Substitutions in a minibinder against a PqqD family protein

The target is a PqqD family protein from Lachnospiraceae.

Target sequence: MKRYQLRYAAGTYWLSDTNPEGSVIPRPLELNETATEIWKMLEDGKKTEEIAEIFSEGNEGQKKEIQHDIEQFIDQLRQNNIDI

Starting binder: NNISPKEFLPPGMETEEDVDRFVESKAEFIGKSDEQLLELYESLLEKLEKVDPNSEEAKQLAADIIAVNIILERRVEARAAANQ

Predicted structure:
């Protein structure tokens, strides 16, 4: 059973922890469309470099910048107790 | 592209003061035990999965889910503060 679920509800995407430790259910996080696509790729097991390659469309400078943004996204998820 | 996740707030609620007023208006939730709130949370999620995600009903269910999350978080924080 997956611990984290992505839902579309109330006009936006939200990511929730469905099996939290203890009795606390953290608030879900809102993701925009791009963040949602990245989450799905991470959940499928893609590496950050691979995801950045897909979004960069062959531009090496953009790939490095996008990879950095994805790494920051992952760090922010972890700060909110979403460990991917 | 800004892909930073953010805490989910129901539509039309812009500030934490708006959220506080909303939560305070849920007297029937505030009177429930933690176990009752967890049961309510699961029931609200089940209903949310069955309704049109763009409907007013979906917006109301999402708001109620967030209210339950906030009440439970505040109770955990209050217990932790009392134990310090």
């Amino acid at each position: 059973m997956k611990r984290y679920q992505l839902r579309y509800a109330a006009g936006t995407y939200w990511l929730s922890d469905t099996n939290p430790e203890g009795s606390v259910i953290p608030r879900p996080l809102e993701l925009n469309e791009t963040a949602t696509e990245i989450w799905k790729m991470l959940e499928d097991g893609k590496k950050t470099e691979e995801i950045a390659e897909i979004f960069s469309e062959g531009n090496e400078g953009q790939k490095k910048e996008i990879q950095h943004d994805i790494e920051q996204f992952i760090d922010q998820l972890r700060q909110n107790n979403i460990d991917i | 592209n800004n892909i930073s996740p953010k805490e989910f707030l129901p539509p039309g609620m812009e500030t934490e003061e708006d959220v506080d007023r909303f939560v305070e208006s849920k007297a029937e939730f505030i009177g429930k035990s933690d176990e009752q709130l967890l049961e309510l949370y699961e029931s609200l999620l089940e209903k949310l999965e069955k309704v049109d995600p763009n409907s007013e009903e979906a917006k109301q269910l999402a708001a109620d889910i967030i209210a339950v999350n906030i009440i439970l978080e505040r109770r955990v924080e209050a217990r932790a503060a009392a134990n310090q």

All structures and binding effects here were predicted by computation, with no experimental measurements.

The first candidate put valine in place of binder Pro5, which lay against target Leu29, Phe73, Gln76 and Leu77, and threonine in place of Leu9, which grazed target Arg27. Predicted binding improved, and this became the parent, the design used for further substitutions. Val5 traded target Leu77 for Leu31, Thr9 brushed target Glu30, and binder Ser4 exchanged its hydrogen bond to target Gln76 for backbone bonds with Asn32. Valine probably suits this short strand better than proline, though the two substitutions were not separated.

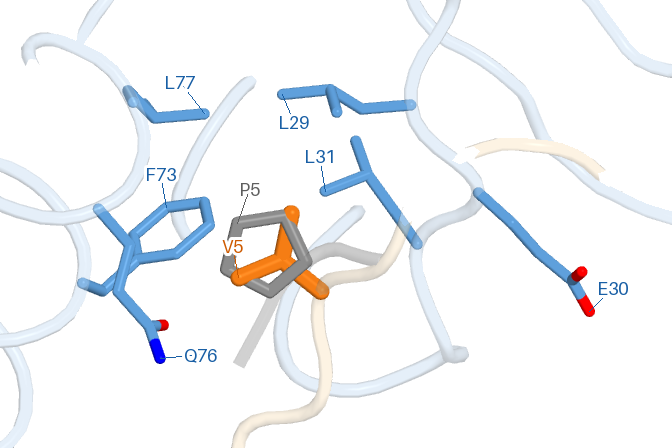
Valine in place of binder Pro5 near target Leu29, Leu31 and Phe73, with the old side chain gray, the new one orange and target residues blue. Only one of the repeated predictions is pictured each time, with dashes for its possible hydrogen bonds; the text goes by what most predictions agree on, which may be fewer bonds.

Next came valine in place of Ala62, a binder helix residue in light contact with target Ala10 and Trp14. The candidate ranked lower than the parent. Valine pressed more closely on both, but binder Glu7 and Ile70 lost interactions with target Arg27, so the extra bulk may have shifted the binder.

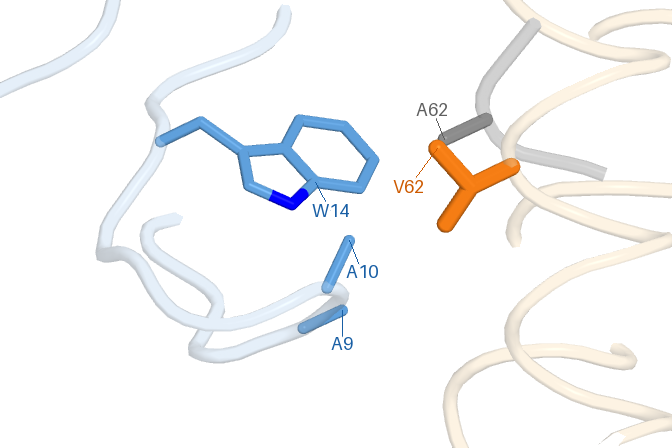
Valine in place of binder Ala62, beside target Ala10 and Trp14.

Glutamine in place of binder Asn2 was paired with leucine in place of Lys6. Asn2 had made a backbone hydrogen bond to target Asn32, while Lys6 lay against target Glu30 and paired with its backbone. Predicted binding was reduced, and the binder could not be placed reliably. Losing a positive charge beside Glu30 is one possible cause.

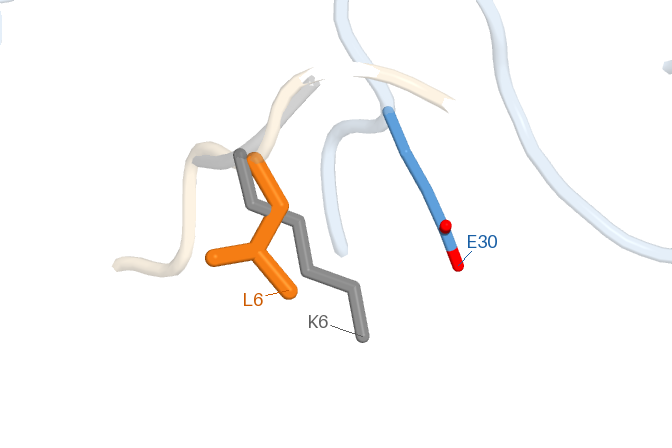
Leucine in place of binder Lys6, beside target Glu30.

Another candidate had histidine in place of binder Glu49, which formed a salt bridge with target Arg7, and leucine in place of Arg79, which hydrogen-bonded to target Ser23. The modelled interface deteriorated. His49 only skimmed target Gln5 and Arg7, and Leu79 made no lasting contact. Either lost polar interaction could account for the drop.

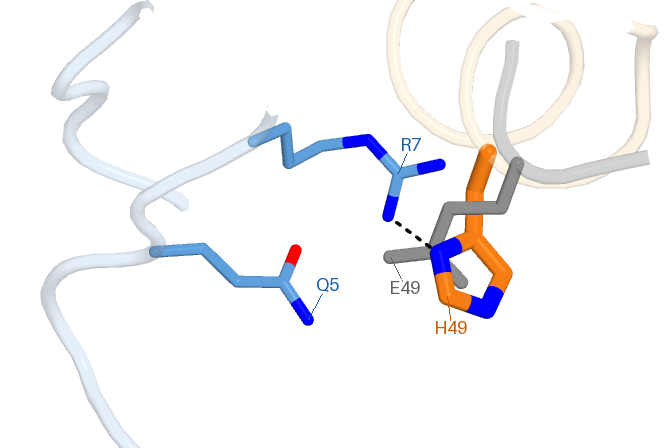
Histidine in place of binder Glu49, near target Gln5 and Arg7.

Valine in place of binder Ser4 and proline in place of Lys6 altered the residues paired with the backbones of target Asn32 and Glu30, respectively. This candidate ranked far lower, with no dependable binding geometry. Proline lacks the amide hydrogen used in strand pairing, which makes it a likely culprit, although valine may have contributed.

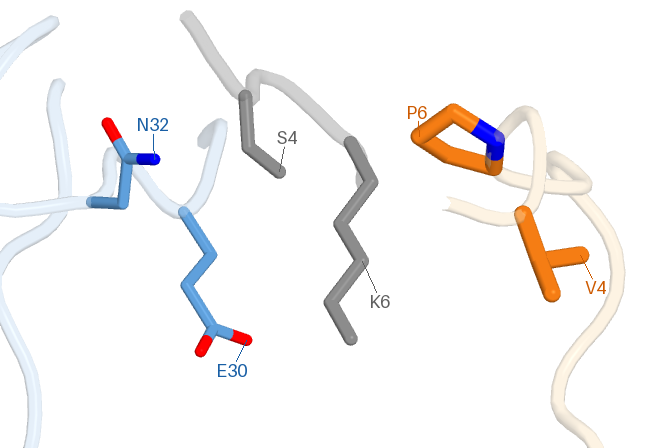
Valine in place of binder Ser4 and proline in place of Lys6, overlaid on the parent's pose near target Glu30 and Asn32.

Leucine in place of binder Lys6, opposite target Glu30, was then combined with alanine in place of Glu7, which had a salt bridge to target Arg27. Predicted binding was sharply reduced, and the binder's position was uncertain. Removing two adjacent charges, each facing its opposite on the target, plausibly left the strand poorly anchored.

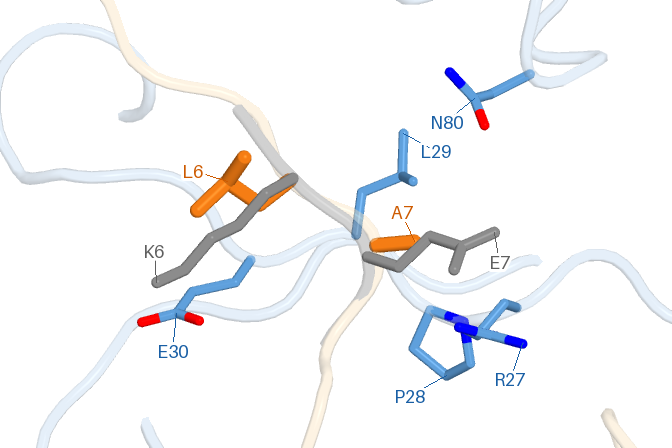
Leucine in place of binder Lys6 and alanine in place of Glu7, near target Arg27 and Glu30.

The next candidate carried serine in place of binder Glu42, which just reached target Thr18, and glutamine in place of Asn69, which touched target Ile25 and Arg27 and hydrogen-bonded to the backbone of Ile25 and Pro26. The modelled interface improved, and both substitutions entered the parent. Ser42 made no persistent contact. Gln69 kept the Ile25 bond, rested against Pro26 instead of bonding to it, and added a hydrogen bond to Arg27. Its longer reach may suit this target loop, but the pair alone could not show which change helped.

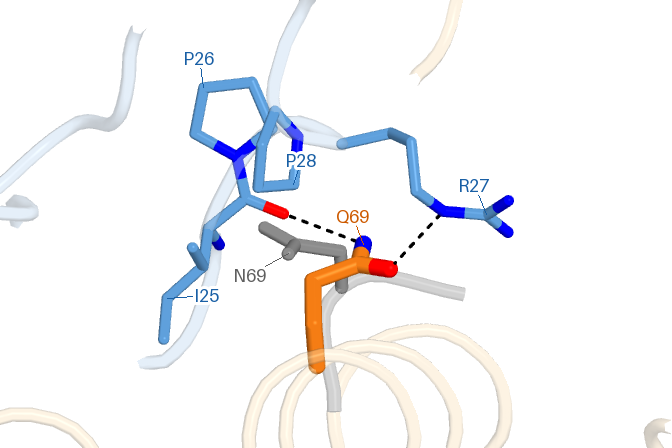
Glutamine in place of binder Asn69, along target Ile25, Pro26 and Arg27.

Leucine in place of binder Asn2, whose link to the target was a backbone hydrogen bond to Asn32, was tested alone. It ranked higher and became the parent. Leu2 kept that bond and added nothing new, so the contacts do not explain the gain.

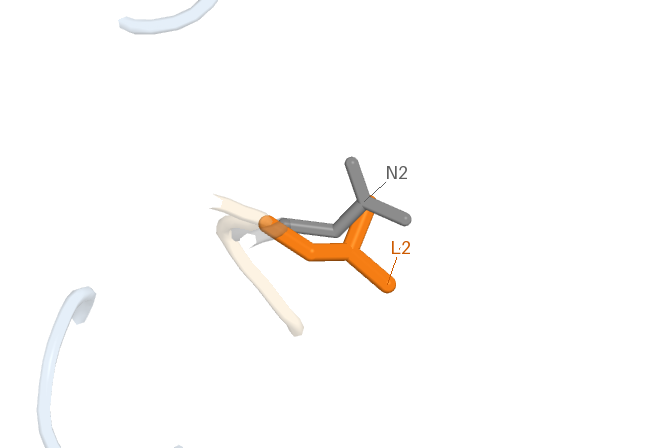
Leucine in place of binder Asn2, with no target residue close enough to be drawn.

Isoleucine in place of binder Phe8 came with glutamate in place of Ser42, which sat at the edge of target Thr18. Phe8 had lain against target Thr12, Trp14, Pro28, Leu29 and Glu30, with backbone hydrogen bonds to Arg27 and Pro28. Predicted binding fell steeply. Ile8 lost the Thr12 contact and the Arg27 bond, while Glu42 only brushed Thr18. The smaller side chain probably filled the ring's site poorly, though both changes could have mattered.

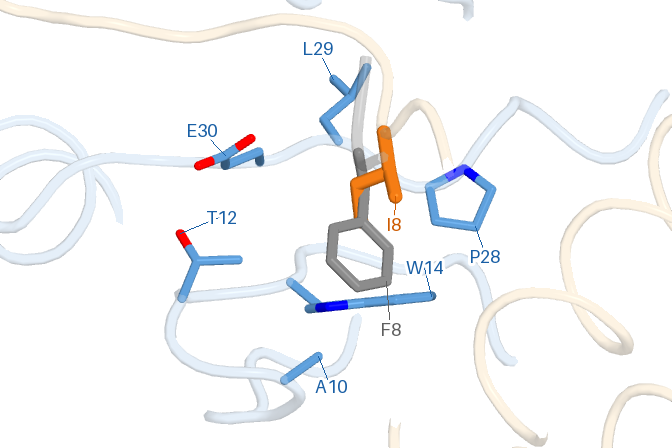
Isoleucine in place of binder Phe8, among target Thr12, Trp14, Pro28 and Glu30.

Two binder leucines were changed together, with alanine in place of Leu48, which covered target Arg7, Ala9 and Trp14, and phenylalanine in place of Leu72, which met target Ile25. The candidate ranked far below the parent and yielded no trustworthy pose. Alanine may have left a gap over Trp14, or phenylalanine may have crowded Ile25.

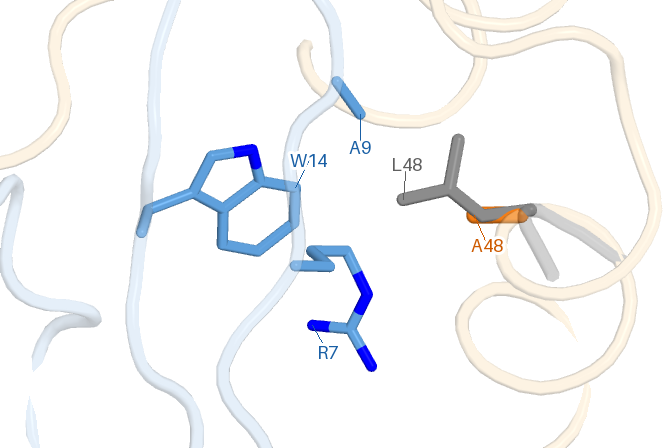
Alanine in place of binder Leu48, superimposed on the parent's pose near target Arg7, Ala9 and Trp14.

Isoleucine in place of binder Phe8, the ring beside target Thr12 and Trp14, was also tried with threonine in place of Ile30, which had no regular target contact. The modelled interface deteriorated greatly. Ile8 again lost Thr12 and the bond to target Arg27, while Thr30 stayed off the interface. Suspicion fell on the shared substitution at position 8.

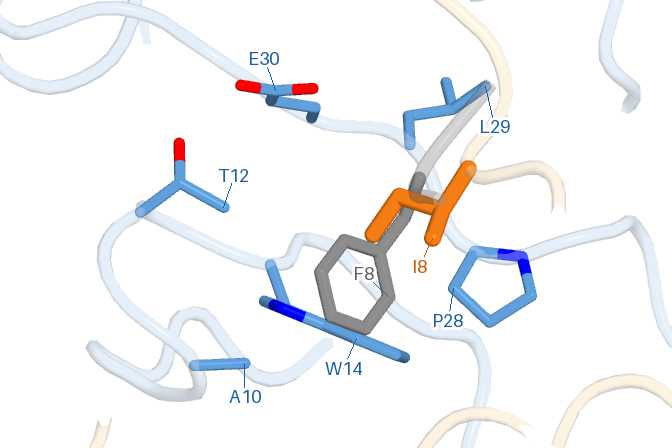
Isoleucine in place of binder Phe8, near target Thr12, Trp14 and Pro28.

A further candidate had glycine in place of binder Ser4, the partner of target Asn32, and tryptophan in place of Tyr41, which touched target Ile25. Predicted binding was essentially unchanged, and the parent was retained. Gly4 kept the backbone bonds but lost the side-chain contact. Trp41 added contacts with target Pro20 and Pro28 and a hydrogen bond to the backbone of Asp17. Either both changes were about neutral or their effects cancelled.

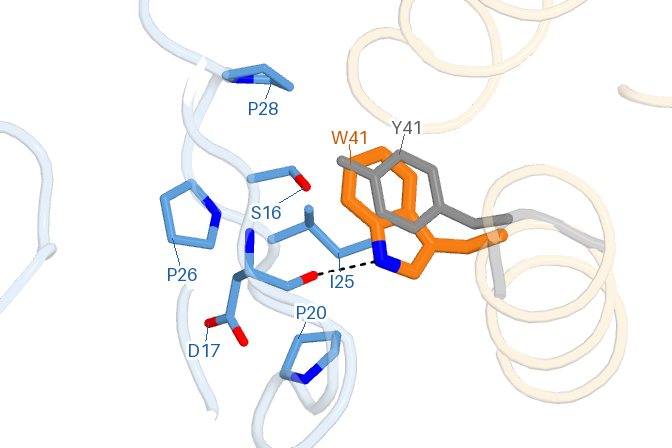
Tryptophan in place of binder Tyr41, near target Asp17, Pro20, Ile25 and Pro28.

Isoleucine in place of binder Phe8, in the site formed by target Thr12, Trp14 and Pro28, was then made by itself. It ranked far lower, so this substitution was sufficient for a large predicted loss. The Thr12 contact and Arg27 bond disappeared again, and binder Leu45 and Leu48 left target Trp14 as Ala62 and Ile66 met it. The flat aromatic ring appears to supply a fit that branched isoleucine cannot.

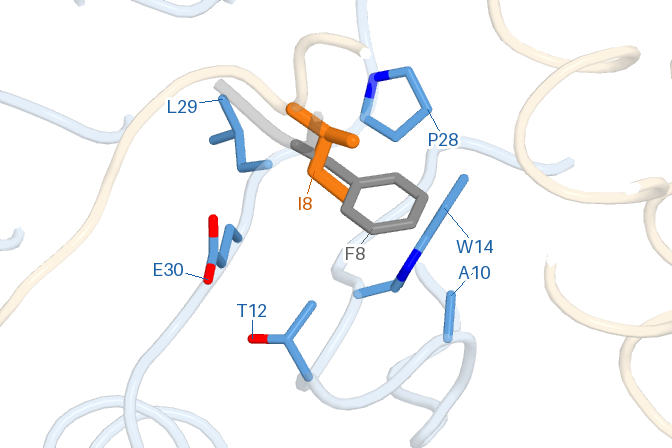
Isoleucine alone in place of binder Phe8, beside target Thr12, Trp14 and Pro28.

Arginine in place of binder Lys6, opposite target Glu30, was paired with alanine in place of Asn54, which lightly touched target Tyr8. Predicted binding was greatly reduced. Arg6 kept the backbone pairing and even formed a salt bridge with Glu30, while Ala54 lost its contact. Binder Leu48 and Pro53 also slipped from target Arg7 and Ala9, respectively. The loop around position 54 may have been disturbed, or position 6 may need more than just a positive charge.

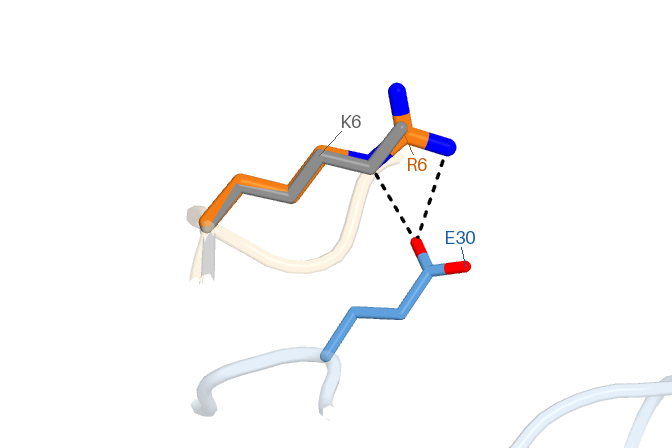
Arginine in place of binder Lys6, beside target Glu30.

Threonine in place of binder Ile30, away from the interface, was combined with glutamate in place of Ser42, on the fringe of target Thr18. The candidate ranked lower. Neither new residue held a target contact, and binder Leu48 lost target Arg7, suggesting an indirect effect.

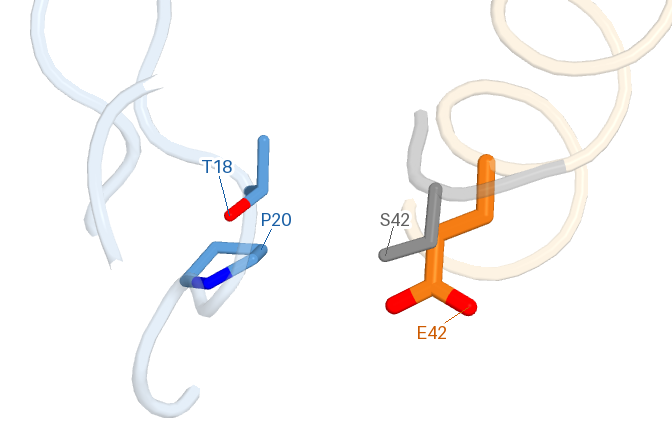
Glutamate in place of binder Ser42, near target Thr18 and Pro20.

Glutamate in place of binder Ser42, beside target Thr18, was also tested alone. The modelled interface deteriorated. Glu42 made no stable contact, and binder Leu48 and Pro53 lost target Arg7 and Ala9, respectively. This suggested that serine had contributed to the earlier gain alongside Gln69. Repulsion from target Asp17 is conceivable, but the contacts did not establish a cause.

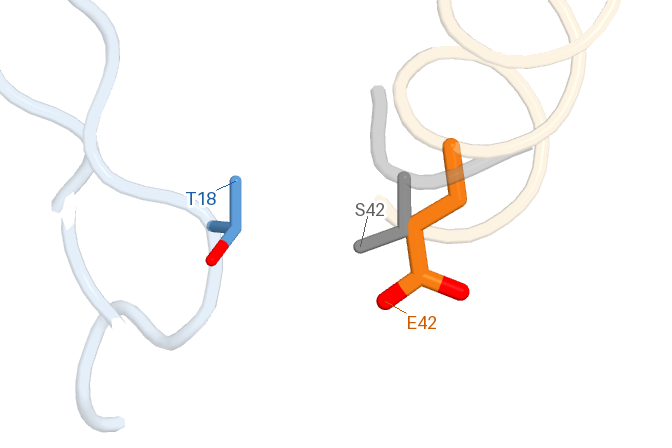
Glutamate alone in place of binder Ser42, near target Thr18.

The best design overall was the parent carrying Leu2, Val5, Thr9, Ser42 and Gln69. It ranked far higher than the starting binder, and its interface was predicted with confidence.

Final binder: NLISVKEFTPPGMETEEDVDRFVESKAEFIGKSDEQLLELYSSLLEKLEKVDPNSEEAKQLAADIIAVQIILERRVEARAAANQ

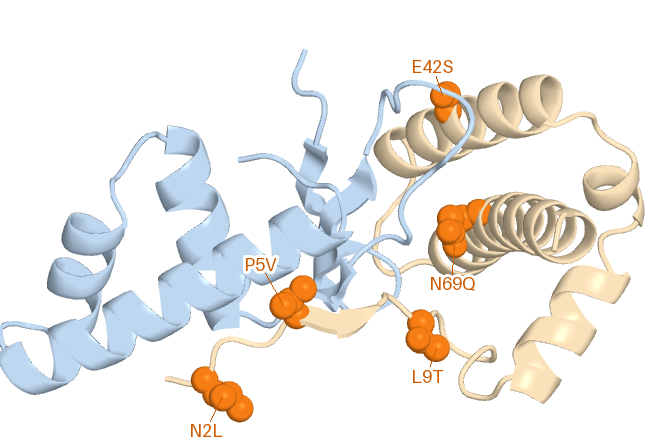
The whole final complex, with the target pale blue, the binder pale orange and the side chains that differ from the start as orange spheres.

For this target, the predictions favor an extended binder segment that pairs with the backbone at target Pro28, Glu30 and Asn32. The clearest preference is for aromatic Phe8 against target Thr12, Trp14 and Pro28. Hydrophobic Ile3 and Val5 meet target Phe73, while Lys6 and Glu7 complement target Glu30 and Arg27. On the binder's helices, the favored arrangement has hydrophobic Leu45, Leu48 and Ile65 against target Trp14, acidic Glu49 at target Arg7, and the amide of Gln69 bonded to the backbone of target Ile25. Leucine at binder position 2 and serine at 42 are preferred for less evident reasons.

The predictions argue against isoleucine at binder position 8, valine at 62 and glutamate at 42, each of which ranked lower on its own. Every candidate that replaced Lys6, Glu7, Leu48 or Glu49 also ranked lower, though always with a second substitution present. Extra contacts or a new salt bridge were not enough to improve predicted binding, so each change is best judged by how the whole interface responds.